The target is an HPt domain-containing protein from Caulobacteraceae.

Target sequence: MGNDPLAPLRARFTQRCVDDVATLRSLLNQDPVVRREPLRMLAHRLSGIAGSFGHTSLSTLAGDIDYDLTQDQLVTDEKLSELVTALELIIREVRGSGPTGS

Starting nanobody (VHH), numbered sequentially along the chain: QVQLVESGGGLVQPGGSLRLSCAASGFTFSKYSMNWYRQVPGQGLEWVTSIFPSGRALYADSVKGRFTVSRDNPKSTVSLQMNSLKPEDTGVYYCMALLTLGTPEEHWGQGTQVTVSS

The two are predicted to dock like this:
């Protein structure tokens, strides 16, 4: 209702989510071996930041990806798509209007 | 055409339980995430939980440990078991299907009312 002093930080986190979606969609078009390190770095960073903003489910999903890649396991397109979906859901919490007038 | 129909809402006392259901049709249900949102009186729309095609579920911190989402892909239904209900859980609960891998398409049900009151 009133001004949230954390609003600027939450806005920057939301913009990061937008940027990460774009990066992940680009990585979905790449060979799983080629995308391994960029994906690990993104997942590691996202796991930490999402946890700091109370998005524990996203933090866990990203952390699982980071861990799998640290163990030299490839991450499937399905799992990457789940991460994209989780980010899209966060973006919609800020931008979405939901059902209208039904 | 995509259709989502929620059911199972009602009036319940604090501490009680309800099970919501969402019947889906008009798309390949097993390929897409299913989501529950709620409209709380005097507040905006709030994400509650999502369930992926794999069965992996995500929960808002406010419901974690009390709510359980599940899906039955052969029956094209998603369910939300709500336990230990509190007055702040009162609201209209909507099922939402998020379609596509690219630009997401949102399809919403009509909603079902949940009222938690003494």
């Amino acid at each position: 209702m009133g001004n949230d002093p954390l609003a600027p930080l939450r806005a920057r986190f939301t913009q990061r989510c937008v940027d990460d979606v774009a990066t992940l969609r680009s990585l979905l078009n790449q060979d799983p071996v080629v995308r391994r390190e960029p994906l690990r770095m993104l997942a590691h960073r996202l796991s930490g930041i999402a946890g700091s903003f109370g998005h524990t489910s996203l933090s866990t999903l990203a952390g699982d990806i980071d861990y799998d890649l640290t163990q030299d396991q490839l991450v499937t397109d399905e799992k990457l798509s789940e991460l994209v979906t989780a980010l899209e859901l966060i973006i919609r919490e800020v931008r979405g209007s939901g059902p209208t007038g039904s | 055409q995509v259709q989502l129909v929620e059911s199972g809402g009602g009036l319940v006392q604090p501490g009680g339980s309800l099970r919501l259901s969402c019947a889906a049709s008009g798309f390949t249900f097993s390929k897409y995430s299913m989501n529950w949102y709620r409209q709380v009186p005097g507040q905006g729309l709030e994400w509650v939980t999502s369930i992926f095609p794999s069965g992996r579920a995500l929960y808002a911190d406010s419901v974690k440990g009390r709510f359980t989402v599940s899906r039955d892909n052969p029956k094209s239904t998603v369910s939300l078991q709500m336990n230990s209900l509190k007055p702040e859980d009162t609201g209209v609960y909507y099922c939402m299907a998020l379609l596509t891998l690219g630009t997401p398409e949102e399809h919403w049900g009509q909603g079902t009312q949940v009222t938690v009151s003494s």

All structures and binding effects here are computed predictions, not measurements.

The first mutant, S33N/E106Y, shows a large predicted loss. In the starting binder, CDR1 residue S33 grazes target T85, while E106 in CDR3 forms a salt bridge with target R92. The mutant cannot be placed reliably on the target. Tyrosine gives up the charge pairing, a plausible cost, but the two mutations cannot be judged separately.

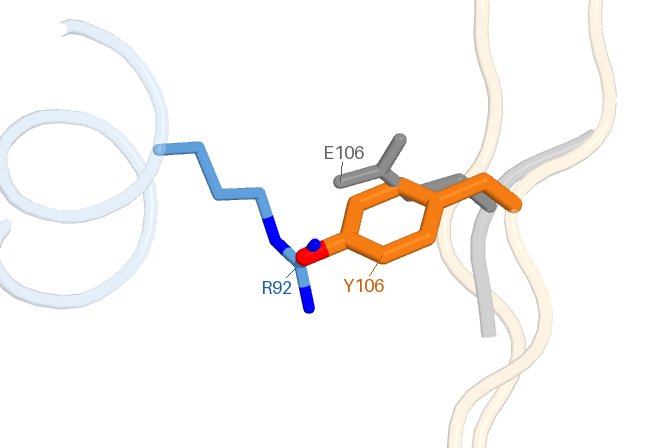
E106Y laid onto the earlier pose beside target R92, with the old side chain gray, the new one orange and target residues blue. The close-ups each come from a single predicted structure, whose polar contacts are dashed; the description keeps to bonds found in a majority of the models.

With F52R, predicted binding is sharply reduced. The CDR2 phenylalanine rests against target E82 and T85 on a helix. Arginine could in principle pair with that glutamate, yet no dependable complex emerges, so a nearby opposite charge does not seem to make up for the ring.

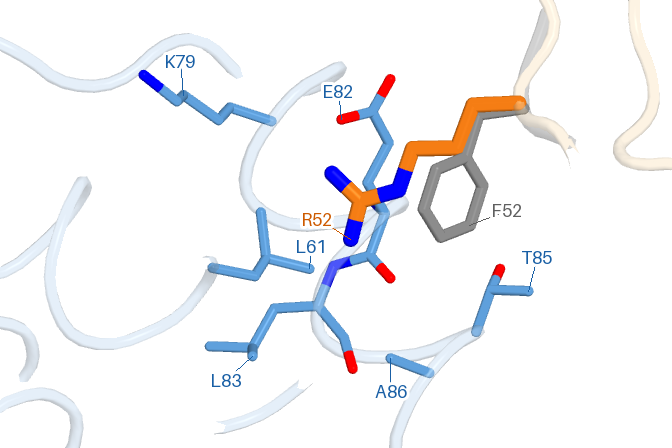
F52R laid onto the earlier pose, near target K79, E82, T85 and A86.

F52L/P104A ranks far lower, with no settled binding mode. It shrinks two contacting side chains at once: F52, against target E82 and T85, and CDR3 residue P104, against target E88. Either could be responsible.

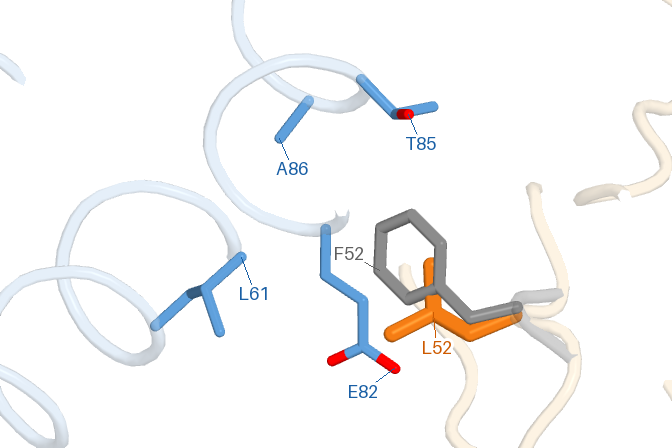
F52L laid onto the earlier pose, among target L61, E82, T85 and A86.

Y32F leaves predicted binding essentially unchanged. Neither ring at this CDR1 position makes a lasting contact with the target, so the hydroxyl appears dispensable. The starting sequence remains the working design.

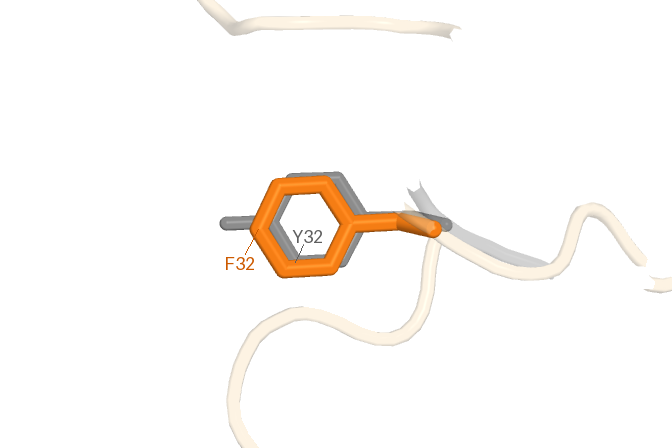
Y32F, with no target residue close enough to draw.

L58Y ranks about level with the working design and is not kept. Leucine and tyrosine at this CDR2 position both lie against target S57, and the larger ring finds no additional partner.

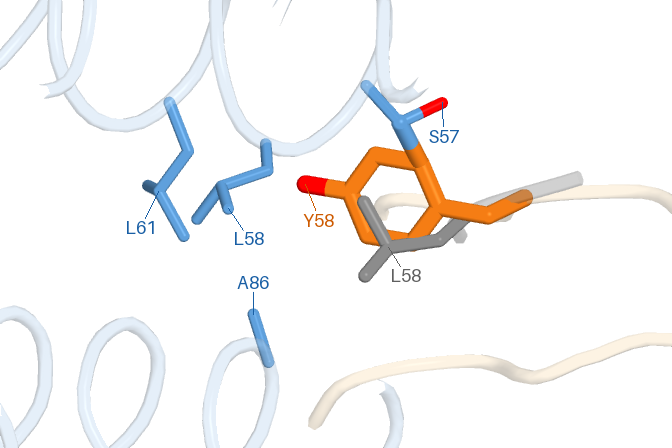
Binder L58Y near target S57, L58, L61 and A86.

F52G is much less likely to bind, by the model, which finds no convincing placement. Glycine removes the whole side chain that covered target E82 and T85, and may also loosen CDR2.

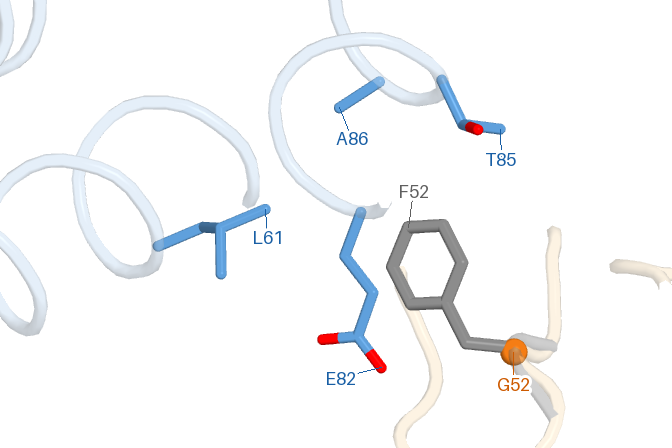
F52G laid onto the earlier pose, facing target E82, T85 and A86.

For F52S, the modelled interaction gets much weaker and the pose is uncertain. Serine offers a hydroxyl, but probably far too little surface to replace the ring against target E82 and T85.

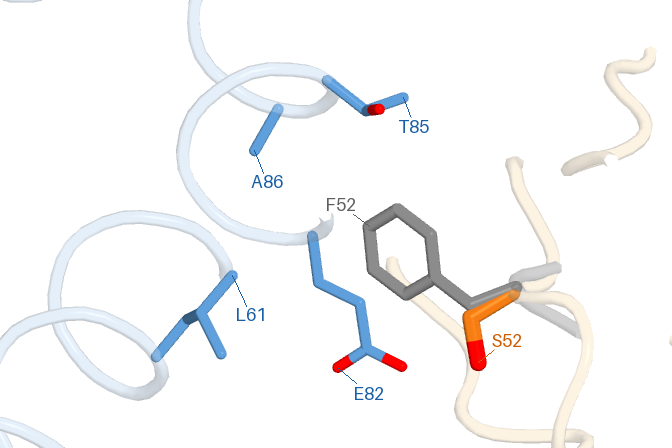
F52S laid onto the earlier pose, with target L61, E82, T85 and A86.

N35D brings a large predicted loss, with no reliable complex. The CDR1 asparagine sits at the edge of contact with target L89. Aspartate is nearly the same size, so the likely problem is a negative charge beside a hydrophobic side chain, where it would shed water without gaining a partner.

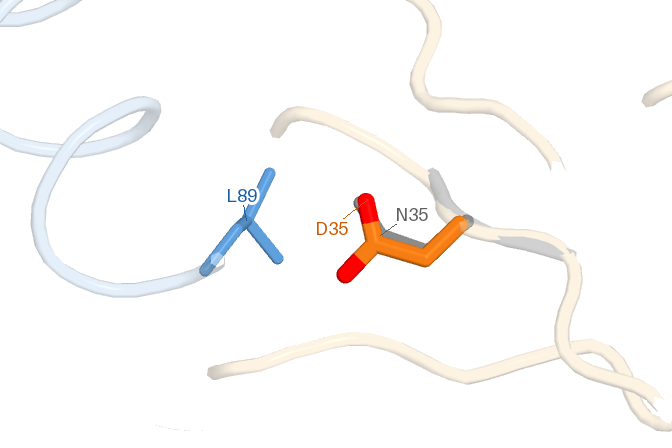
N35D laid onto the earlier pose beside target L89.

Predicted binding falls steeply with F52N, and the binder's position is unresolved. A short polar amide seems a poor substitute for the broad nonpolar face that met target E82 and T85.

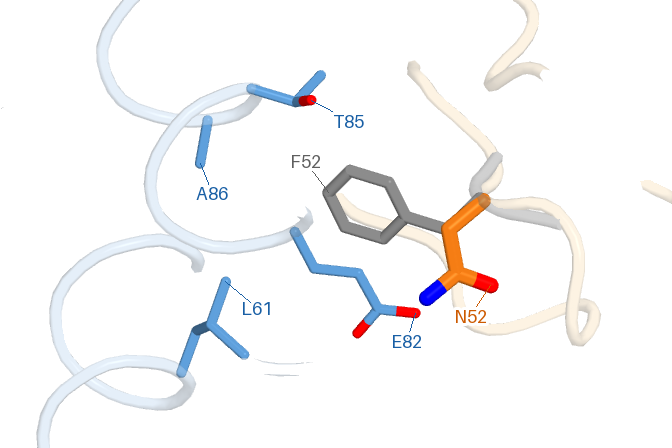
F52N laid onto the earlier pose, near target E82, T85 and A86.

F52L alone ranks far lower and yields no trustworthy pose. The earlier double mutant therefore did not need P104A to lose ground. In this background, even another hydrophobic residue cannot stand in for the ring at target E82 and T85.

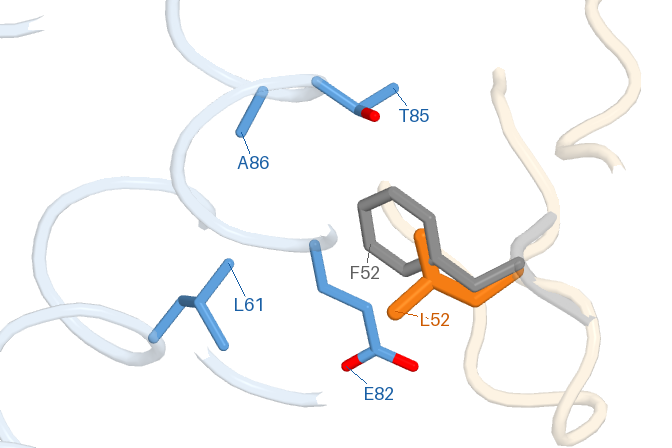
The single mutation F52L laid onto the earlier pose, with target L61, E82, T85 and A86.

R56Y greatly reduces predicted binding, leaving no well-defined complex. The CDR2 arginine lies along target L61 and forms a salt bridge with target D64, though it also comes close to the positive target K79. Tyrosine removes both the repulsion and the salt bridge, and the result suggests that the bridge matters more.

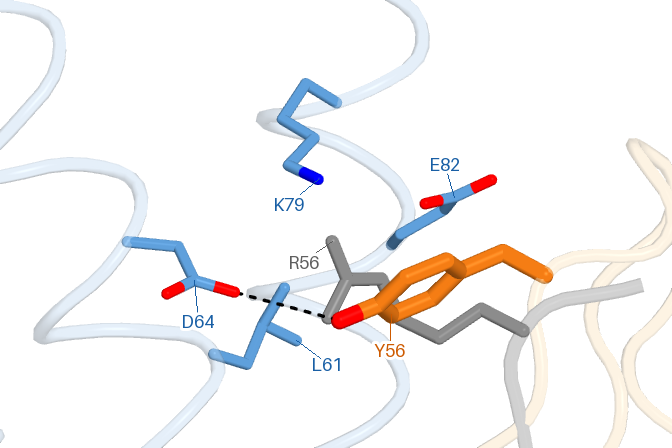
R56Y near target L61, D64, K79 and E82.

A57K/T100N improves predicted binding and becomes the working design. Neither position, 57 in CDR2 or 100 in CDR3, holds a steady target contact before or after. The gains appear elsewhere: binder N35 now sits against target L89, framework Y37 hydrogen-bonds to that leucine's backbone, and binder L58 reaches target A86. The binder may be seating differently, but neither mutation can be credited alone.

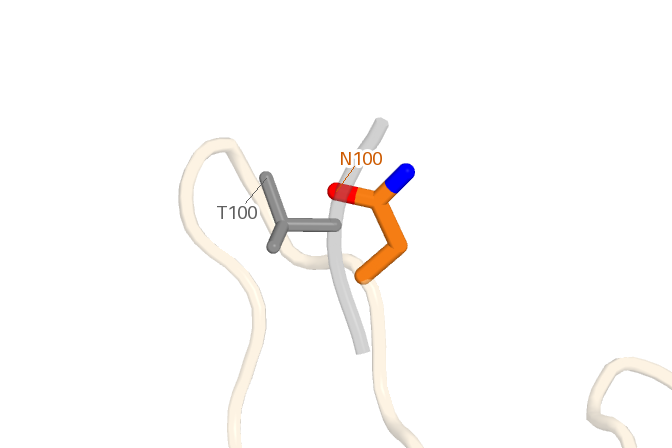
T100N, with no target residue near enough to show.

Adding S50Q produces a large predicted loss, and the model no longer settles on a pose. This CDR2 serine only brushes target L89. The longer glutamine may crowd the area where binder N35 and Y37 meet the same leucine.

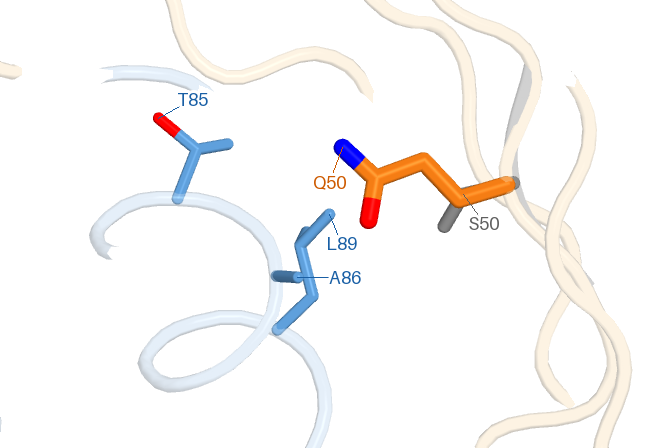
S50Q laid onto the earlier pose, next to target T85, A86 and L89.

With L99K, the modelled interaction gets much stronger, and the mutation is carried forward. Neither leucine nor lysine at this CDR3 position touches the target consistently, but the neighbors gain contacts. Binder L98 meets target T85, and binder N100 hydrogen-bonds to target R25 and rests against target V84, while binder L58 loses target A86. Lysine tolerates solvent better than leucine and may favor a loop arrangement that brings those neighbors into reach.

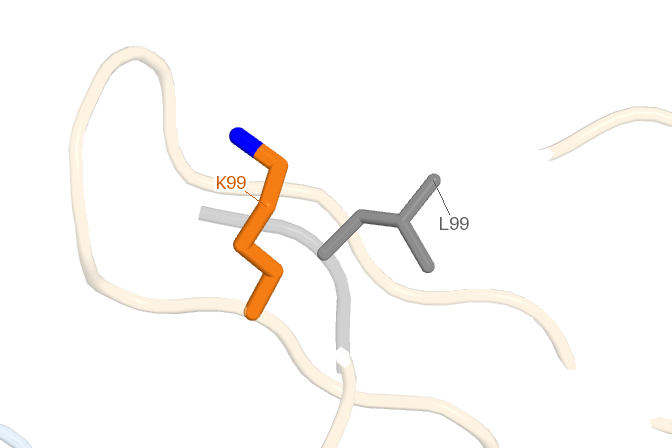
L99K with the old binder laid onto the new pose, and no target residue close enough to draw.

F52L, now on the A57K/L99K/T100N background, gives a predicted gain and joins the working design. Phenylalanine here touches target E82, T85 and A86, whereas leucine keeps only E82. Binder P53 now also lies against that glutamate, the backbone of binder S54 hydrogen-bonds to it, and binder L58 regains target A86. Binder R56 loses a salt bridge to target E82, and binder L98 loses target T85.

The same mutation ranked far lower in the starting sequence. One reading is that the ring was needed until other contacts held the binder in place, after which a smaller side chain lets CDR2 settle closer.

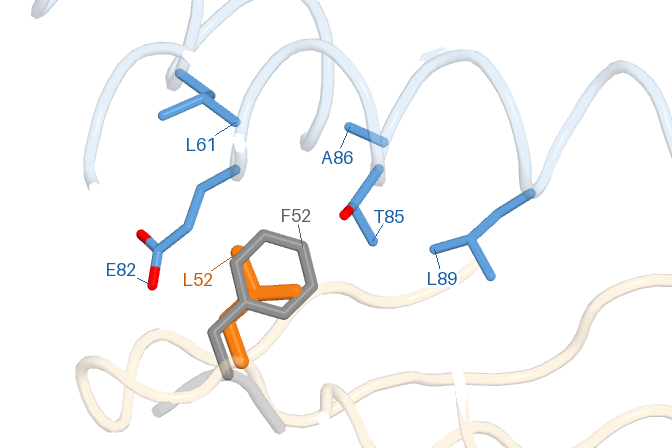
F52L among target L61, E82, T85, A86 and L89.

M96L reduces predicted binding and is not kept. The methionine at the base of CDR3 lightly contacts target L89 and R92, and leucine grazes only R92. Binder Y94 and W108 pick up the target's tail around G98 and P99. However, the backbone hydrogen bond between binder L45 and target V94 disappears, as do the bond from binder D61 to the backbone of target T56 and the contact of binder L58 with target A86. The branched side chain may fit less well than flexible methionine, shifting the framework.

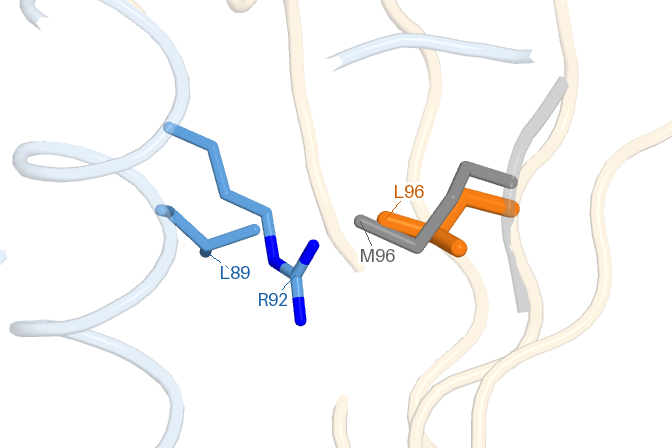
M96L beside target L89 and R92.

S50W is far less likely to bind, by the model. Where serine skimmed target L89, tryptophan presses against target E82 and T85, and the pose shifts. Binder N35 loses target L89, and binder Y37 loses both its hydrogen bond to that residue's backbone and its contact with target R92. As with glutamine, extra bulk here seems to disrupt the fit around the target's leucine.

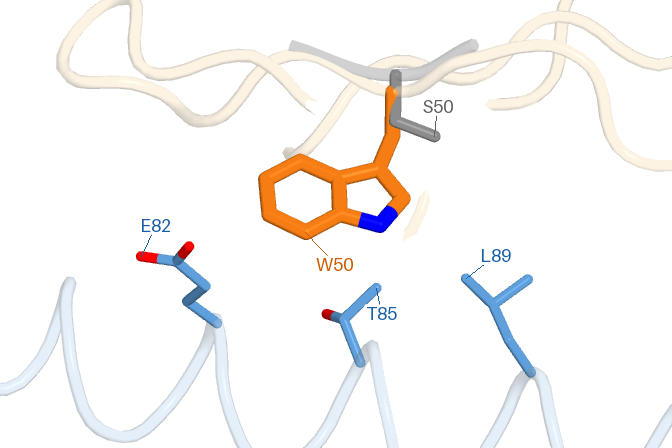
S50W with the old binder laid onto the new pose, near target E82, T85 and L89.

The best design is F52L/A57K/L99K/T100N, which ranks far above the start and has a confidently predicted interface.

Final sequence: QVQLVESGGGLVQPGGSLRLSCAASGFTFSKYSMNWYRQVPGQGLEWVTSILPSGRKLYADSVKGRFTVSRDNPKSTVSLQMNSLKPEDTGVYYCMALKNLGTPEEHWGQGTQVTVSS

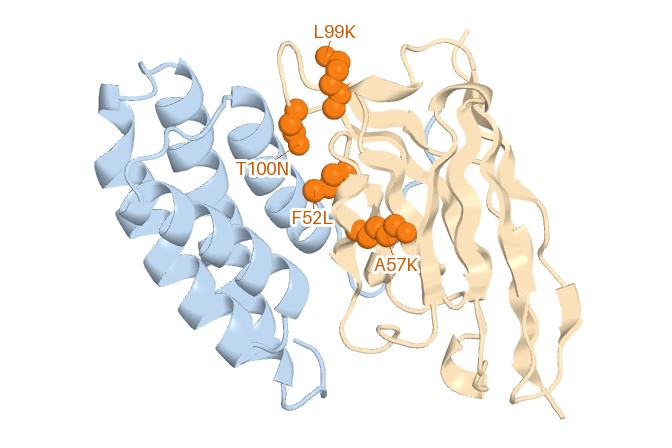
The whole final complex, with the target pale blue, the binder pale orange and side chains that differ from the start as orange spheres.

The predictions favor a binder that covers the target helix bearing E82, T85 and L89. Binder N35, Y37 and W47 gather around target L89, and this area appears to want a neutral residue at binder position 35, a small one at 50, and methionine over leucine at 96. Framework residues extend the interface through hydrogen bonds from binder L45, W47 and D61 to target V94, E93 and T56, respectively.

In CDR2, the model favors a sizeable hydrophobic residue at 52: phenylalanine in the starting context, leucine once the other three mutations are present. Binder S54 hydrogen-bonds to target E82, and binder R56 supplies a positive charge for target D64. Position 58 accepted either leucine or tyrosine against target S57 in the starting design.

In CDR3, the favored arrangement has lysine at 99, polar N100 hydrogen-bonding to target R25 and T85, L101 against target D77, E78 and S81, and acidic E106 paired with target R92. The predictions argue against bulk at binder position 50, a negative charge at 35, tiny or polar residues at 52, and giving up the arginine at 56. They also suggest testing positions that make no contact, and retesting a rejected mutation once the interface has changed.